User: The target is the archaeal hydrogenase maturation factor HypA.

Target sequence: MHEFSAVQHVLNDLEKNPRDIKVKLGAMRADKEVFLSTLKEMRRGTDLESIRIEAEKIDAKGKCSCSFEGEIEVPGHVHFLRCPKCGEVCETVKGNELIIEDLENA

Starting binder: MSRRLRLFFRRLKRFLQFVRRRFDEEEMREGLRIYLQRHRRRFGDDEEAFRQALRRYLRENYPDFYDLLDDDDFFQ

Folding the sequences together gives this model.
């Protein structure tokens, strides 16, 4: 991935249950704007094209044995987090999620 | 070329230009594979003709994408 793994997951879900959705997207999975643009291009000319998709970023947070714990800026899709203090791979506290929720009407 | 194929290649061109601009070679390969997999059903009865037209189109217009996939990977 695969930045397309998140896109494929959402498209598979919509094929089974077409409805407007909100996606909570971990920063480690993909950049939010690239993710939405990719979904738009994948859906163009399909029966899923008109579905409303909103996205919300989940910031990446890591915890390191060196005592660092905090938000870690990532440039896009990454498989693991590196501690900004010591450079070692650290525990991912959050930022790798892909959560699909129905987009609720008022 | 049928109207269906013309519309498909117009959309494919747009998609490939989008992908080329934003992704590395491995991701370009994966994006194209997924795109083709999801659009394949539209040509079910004409699948072999579609495959030949697609192969020719990519070879002539998008050799970078053509070189990323072998013939069987286009439709798997």
């Amino acid at each position: 991935m695969h930045e397309f793994s998140a896109v494929q997951h959402v498209l598979n879900d919509l094929e089974k249950n077409p409805r407007d959705i909100k996606v909570k997207l971990g920063a480690m999975r993909a950049d939010k704007e690239v993710f939405l643009s990719t979904l738009k291009e994948m859906r163009r000319g399909t029966d899923l094209e008109s579905i409303r998709i909103e996205a919300e970023k989940i910031d990446a947070k890591g915890k390191c044995s060196c005592s660092f714990e905090g938000e870690i800026e990532v440039p896009g899709h990454v498989h693991f987090l590196r501690c900004p203090k010591c450079g070692e791979v650290c525990e991912t506290v959050k930022g790798n999620e892909l959560i699909i929720e129905d987009l609720e009407n008022a | 070329m049928s109207r269906r194929l013309r519309l498909f290649f117009r959309r494919l061109k747009r998609f490939l230009q989008f992908v080329r601009r934003r992704f590395d070679e491995e991701e370009m390969r994966e994006g194209l594979r997924i795109y083709l997999q999801r659009h394949r059903r539209r040509f079910g009865d004409d699948e072999e003709a579609f495959r030949q037209a697609l192969r020719r189109y990519l070879r002539e217009n998008y050799p970078d994408f053509y070189d990323l996939l072998d013939d069987d990977d286009f439709f798997q």

Model: Every structure and outcome here comes from a computational prediction, with nothing measured in an assay.

User: Would Ile34Met/His39Trp hurt how this binder sticks to the target?

Model: No, it is predicted to help greatly. In the binder's second helix, Met34 keeps isoleucine's contacts with target Phe4, Gln8 and Met42. Trp39 rests against target Gly45 and Thr46, where histidine only grazed the surface. Binder Glu30 gains contact with target Phe4, while binder Arg42 loses a backbone hydrogen bond. Closer packing may explain the gain, though neither replacement can be credited alone. This mutant becomes the parent sequence.

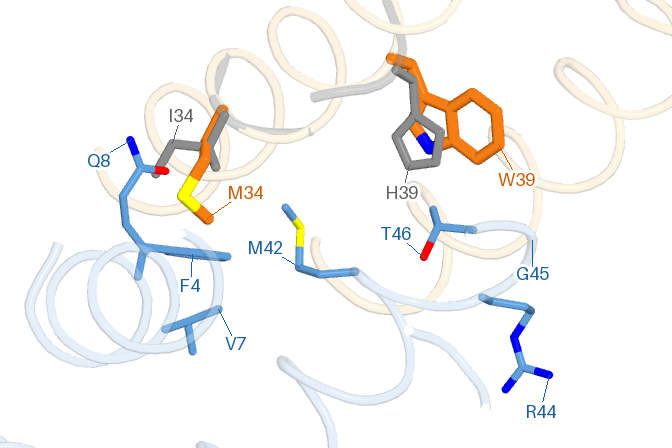
Ile34Met/His39Trp near target Phe4, Met42, Gly45 and Thr46, with old side chains gray, new ones orange and target residues blue. Each close-up shows one of several predicted models, with close polar atoms joined by dashes; a bond that most other predictions lack is treated as absent in the text.

User: Predict the outcome of Arg11Ser/Met34Leu on complex formation.

Model: Complex formation is predicted to be disfavoured. In the first helix, Ser11 trades arginine's contact with target Gly45 for a hydrogen bond to the backbone of target Arg44. Branched Leu34 misses target Phe4, and binder Arg14 loses its salt bridge to target Glu41. Either loss could matter, and the parent sequence stays.

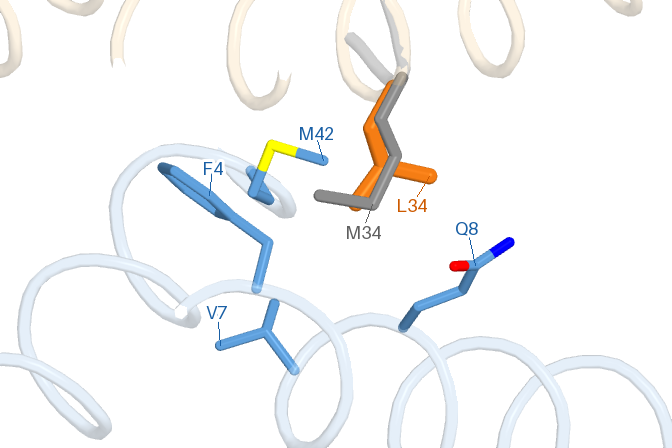
Met34Leu near target Phe4, Val7, Gln8 and Met42.

User: Would Arg11Asn/Arg22Val/Trp39Ser/Leu54Val outcompete the parent sequence?

Model: Yes, plausibly it would. Asn11 shifts contact from target Gly45 to Arg44, and Val22 meets target Val34, a hydrophobic pairing that arginine lacked. Binder Glu30 gains a hydrogen bond to target His2. Ser39 gives up tryptophan's contacts, so these appear dispensable, while position 54 remains off the interface. All four replacements enter the parent sequence, their separate effects unknown.

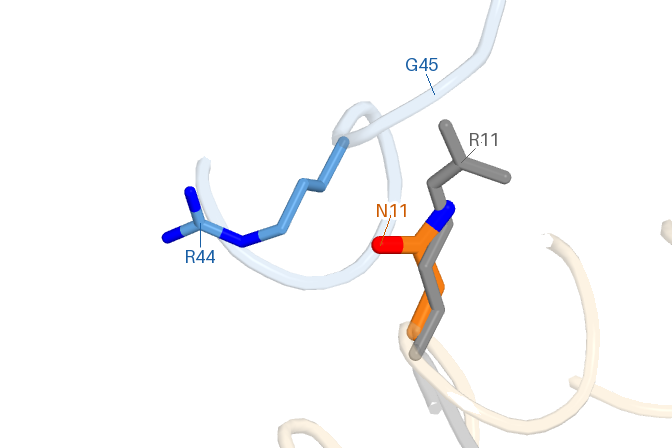
Arg11Asn near target Arg44 and Gly45.

User: I'm deciding whether to order Glu27Arg/Gly31Lys/Met34Glu/Arg41Asp. Does it bind better or worse?

Model: Far worse by prediction, with no reliable complex emerging. Glu34 puts a charge where methionine nestled among target Phe4, Val7, Gln8 and Met42. Asp41 replaces a salt bridge to target Glu15 with likely repulsion. Either could be responsible, as could the long cations at 27 and 31, near the target's N-terminus.

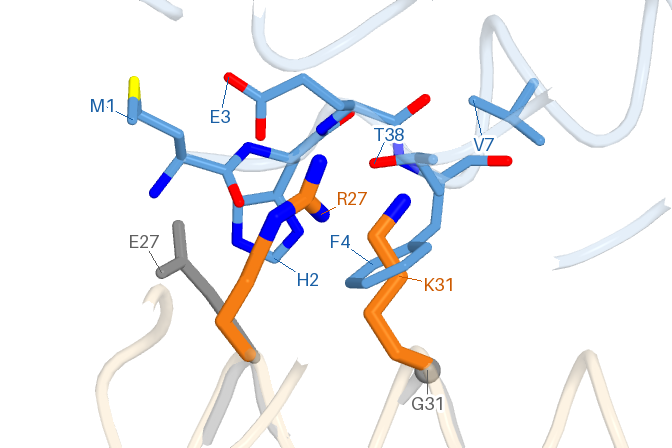
Glu27Arg/Gly31Lys laid onto the parent's pose near target Met1, Glu3 and Phe4.

User: Quick question: does Glu27Leu/Met34Tyr/Arg38Phe/Arg42Thr make it bind better?

Model: No, predicted binding falls sharply. Phe38 still touches target Leu11 but cannot reproduce arginine's hydrogen bonds to target Gln8 and Asn12 or its salt bridge to Glu15. Tyr34 loses target Val7 and Met42, and Thr42 makes no lasting contact. Leu27 reaches target Phe4, apparently too little to compensate.

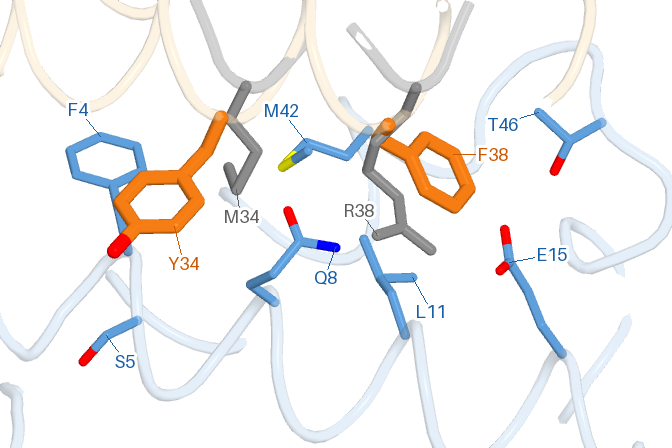
Arg38Phe/Met34Tyr near target Phe4, Gln8, Leu11, Glu15 and Met42.

User: Assuming Arg51Glu were built, would it beat the parent sequence?

Model: Probably not; it is predicted to fall far short, with no convincing docked arrangement. Binder Arg51, in the third helix, has no consistent target contact, so contacts don't explain this. The charge reversal might disturb the binder's own fold.

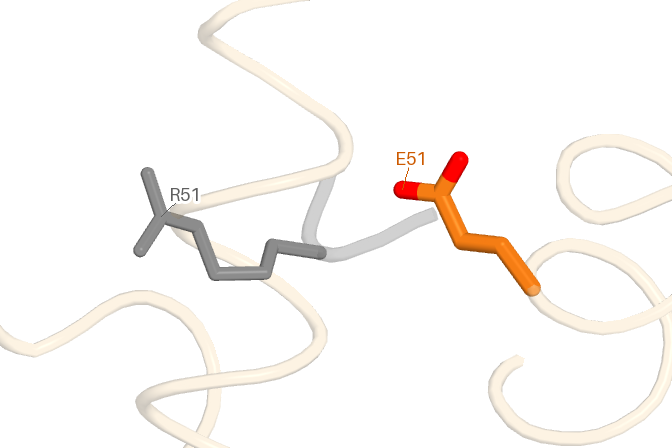
Arg51Glu laid onto the parent's pose, with no target residue close enough to draw.

User: Would Tyr35Val hurt how the binder sticks?

Model: Yes, it's predicted to hurt badly, leaving the binder's placement uncertain. Tyr35, in the second helix, lies against target Met42. Aromatic rings pair well with methionine, and valine is probably too short to substitute.

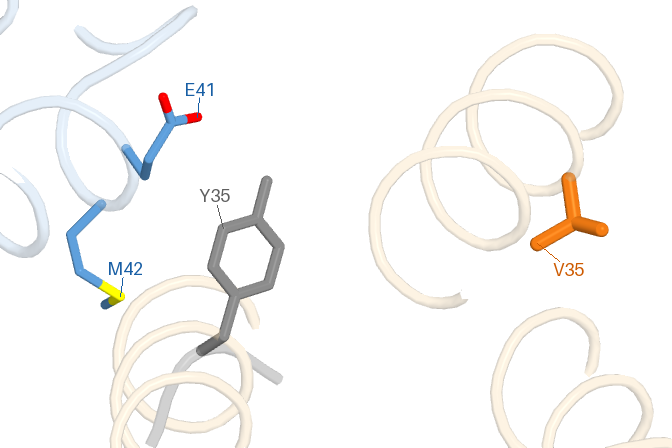
Tyr35Val laid onto the parent's pose near target Glu41 and Met42.

User: Predict the outcome of Glu27Trp on complex formation.

Model: It is predicted to leave complex formation essentially unaffected. Binder Glu27 touches target Met1 and hydrogen-bonds to its backbone, but sits near the like charge of target Glu3. Tryptophan instead spreads over target His2, Glu3 and Phe4. Gains and losses may cancel, and the parent sequence keeps glutamate.

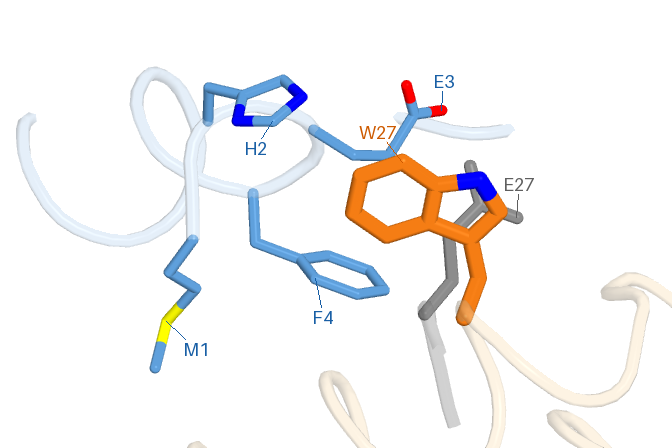
Glu27Trp near target Met1, His2, Glu3 and Phe4.

User: Would Met34Phe outcompete the parent sequence?

Model: No, plausibly it would lose. Phe34 keeps target Gln8 and Met42 but drops Phe4 and Val7. As a lone replacement, it suggests that hydrophobicity is not enough: a flexible, unbranched chain seems to fit this patch better than a rigid ring.

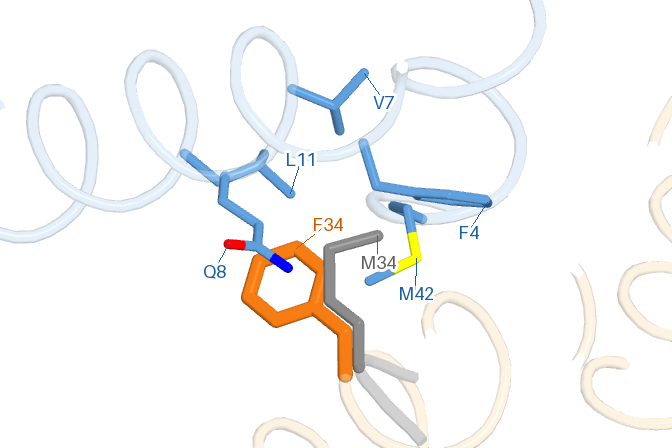
Met34Phe near target Phe4, Val7, Gln8 and Met42.

User: If I order Glu27Lys/Met34Arg, should I expect better or worse binding?

Model: Much worse; the prediction finds no dependable binding mode. Lys27 could in principle complement target Glu3, but Arg34 brings a charge into methionine's largely nonpolar site. That is the likelier problem, although the pair isn't separated.

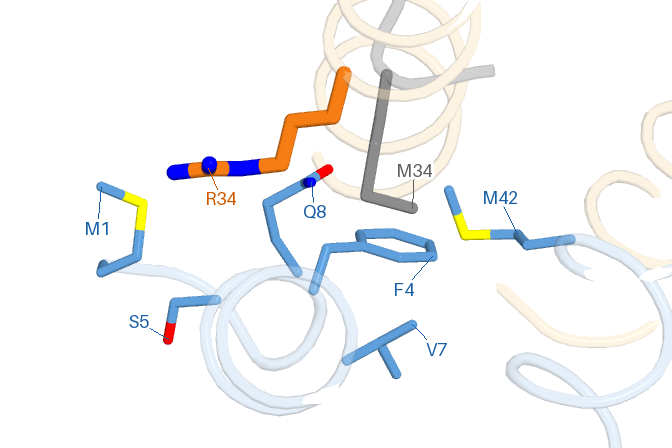
Met34Arg near target Phe4, Val7, Gln8 and Met42.

User: Does Phe18Glu/Phe23Tyr/Arg38Tyr/Arg42Lys improve binding?

Model: No, it is predicted to bind far worse. In the first helix, Phe18 covered target Ser37, Thr38 and Glu41, whereas glutamate only hydrogen-bonds to Ser37. Tyr23, in the following loop, hydrogen-bonds to target Thr38 but leaves Val34. Tyr38 turns the salt bridge with target Glu15 into a hydrogen bond and loses Gln8 and Asn12. Lys42 touches target Thr46. The new contacts apparently cannot repay the lost ones.

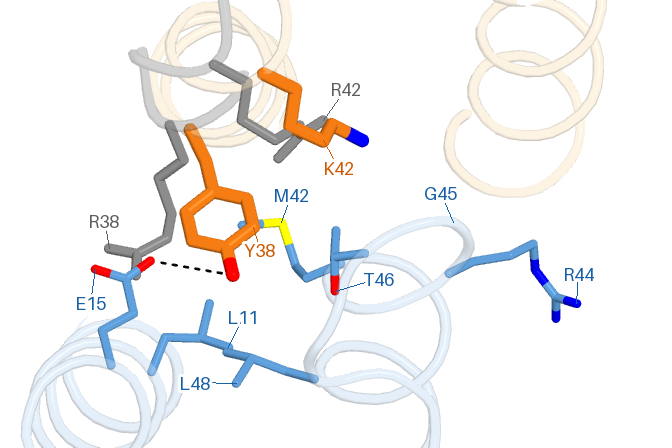
Arg38Tyr/Arg42Lys near target Leu11, Glu15, Met42 and Thr46.

User: If Tyr35His were built, would it beat the parent sequence?

Model: Probably not; it is expected to fall well short, with no trustworthy pose. Histidine keeps a ring but is smaller and more polar. Taken with valine, this suggests that binder position 35 needs a large aromatic surface against target Met42.

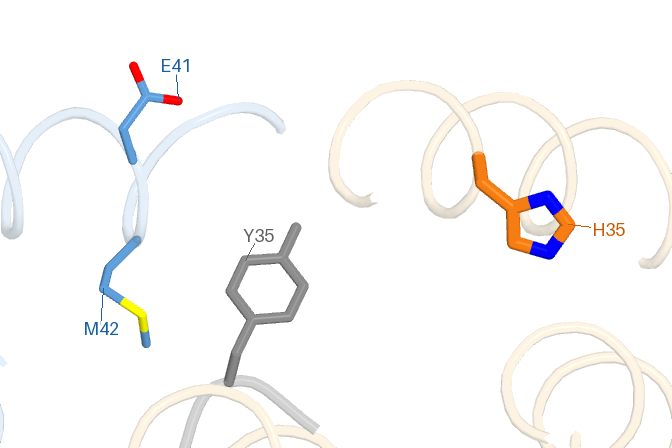
Tyr35His laid onto the parent's pose near target Glu41 and Met42.

User: Would Phe18Tyr/Glu30Leu/Met34Trp/Arg42Leu hurt how it sticks?

Model: Yes, it's predicted to hurt. Tyr18 preserves phenylalanine's contacts and adds hydrogen bonds to target Thr38. However, bulky Trp34 retains only target Gln8, Leu30 gives up target Phe4 and the hydrogen bond to His2, and Leu42 has no stable contact. Binder Arg38 also loses its bond to target Asn12. These losses could mask any benefit from Tyr18.

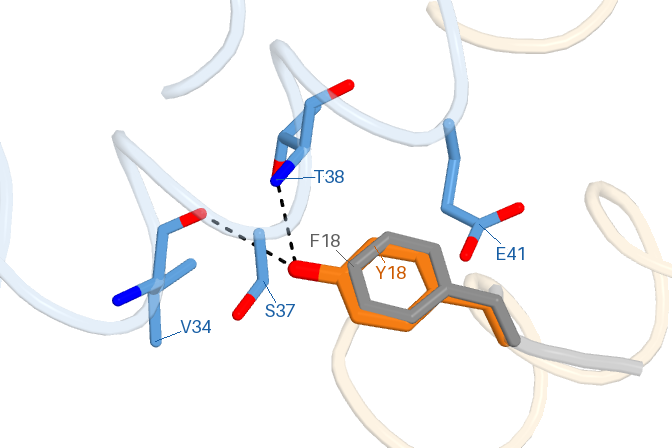
Phe18Tyr near target Val34, Ser37, Thr38 and Glu41.

User: Predict the outcome of Glu27Ser on complex formation.

Model: Complex formation is predicted to be favoured. Serine only brushes target Glu3 and Phe4, and binder Phe23 now reaches target Glu3. The hydrogen bonds to target Met1 and, from binder Glu30, to His2 disappear. Relieving repulsion with target Glu3 may help, but tryptophan also removed that charge without a gain, so small size probably matters too. Ser27 joins the parent sequence.

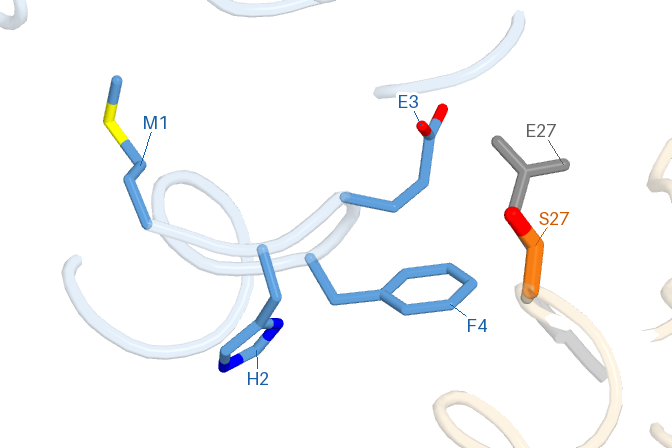
Glu27Ser near target Met1, His2, Glu3 and Phe4.

User: Would Arg14Ile/Phe15Val/Glu30Asp/Arg38Lys outcompete the parent sequence?

Model: No, it would plausibly lose heavily, as no credible complex is predicted. Ile14 cannot form arginine's salt bridge to target Glu41. Val15 shortens a side chain touching target Met42, and Asp30 shortens one touching target His2 and Phe4. Lys38 keeps the charge but offers less scope for bonding to target Gln8, Asn12 and Glu15 at once. The blame can't be divided among them.

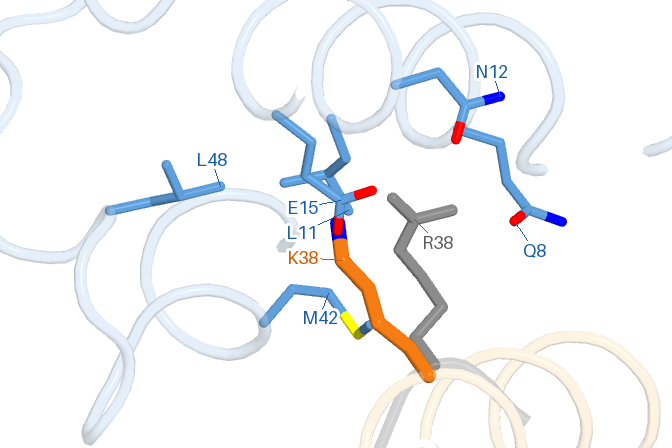
Arg38Lys laid onto the parent's pose near target Gln8, Leu11, Asn12 and Glu15.

User: I'm considering ordering Phe18Ile. Does it bind better or worse?

Model: Worse; predicted binding drops steeply. Ile18 keeps target Ser37 and Glu41 but misses Thr38. Its neighbours shift as well: binder Phe15 loses target Met42, Val22 swaps target Val34 for Phe4, and Phe23 loses target Glu3. The broad ring seems to seat this whole side of the binder.

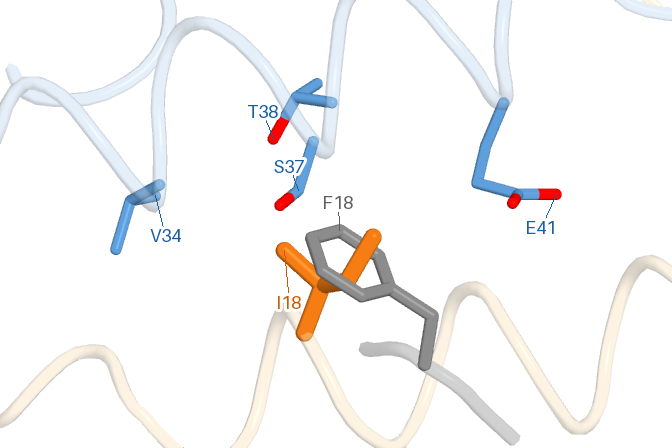
Phe18Ile near target Val34, Ser37, Thr38 and Glu41.

User: Does Ser27Glu/Arg29Ala/Met34Ile/Phe50Leu make it bind better?

Model: No, it is predicted to be far worse, without a well-defined complex. Glu27 restores the acid near target Glu3, and Ile34 replaces the methionine that reaches target Val7. Yet the starting binder had both and still docked, so Ala29 or Leu50 may contribute. Neither position contacts the target in the parent sequence, so contacts leave this partly unexplained.

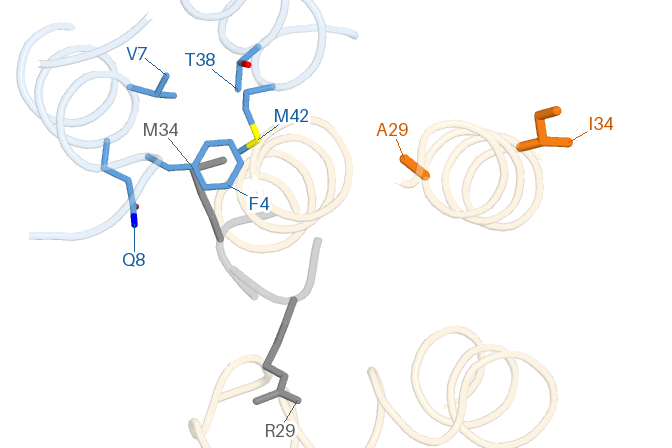
Met34Ile/Arg29Ala laid onto the parent's pose near target Phe4, Val7, Gln8 and Met42.

User: Which design is best overall, and what does this target want?

Model: The best carries Arg11Asn/Arg22Val/Glu27Ser/Ile34Met/His39Ser/Leu54Val. It is predicted to bind far better than the starting binder, with a confidently modelled interface.

Final sequence: MSRRLRLFFRNLKRFLQFVRRVFDEESMREGLRMYLQRSRRRFGDDEEAFRQAVRRYLRENYPDFYDLLDDDDFFQ

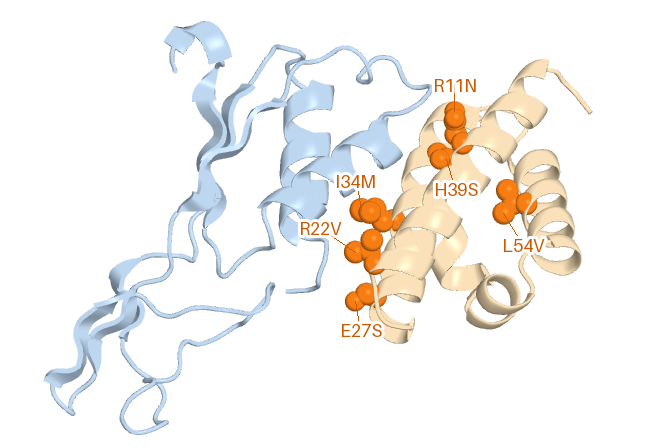
The final complex, target pale blue and binder pale orange, with side chains that differ from the start as orange spheres.

The predictions favour a nonpolar centre built from the binder's first two helices. Flexible Met34 fits among target Phe4, Val7, Gln8 and Met42, large aromatic Tyr35 covers target Met42, and Phe18's ring spans target Ser37, Thr38 and Glu41. Single replacements support all three. Binder Phe15, Val22 and Phe23 extend this packing over target Met42, Val34 and Phe4.

Around that centre, they favour arginines facing acids: binder Arg14 with target Glu41, and binder Arg38 and Arg41 with target Glu15, with Arg38 also bonding to target Gln8 and Asn12. That evidence comes only from combined replacements. Near target Glu3, small, neutral Ser27 does best.

They disfavour rings or charges at binder position 34, smaller side chains at 18 and 35, and charge reversal at 51, even though that position lies off the interface.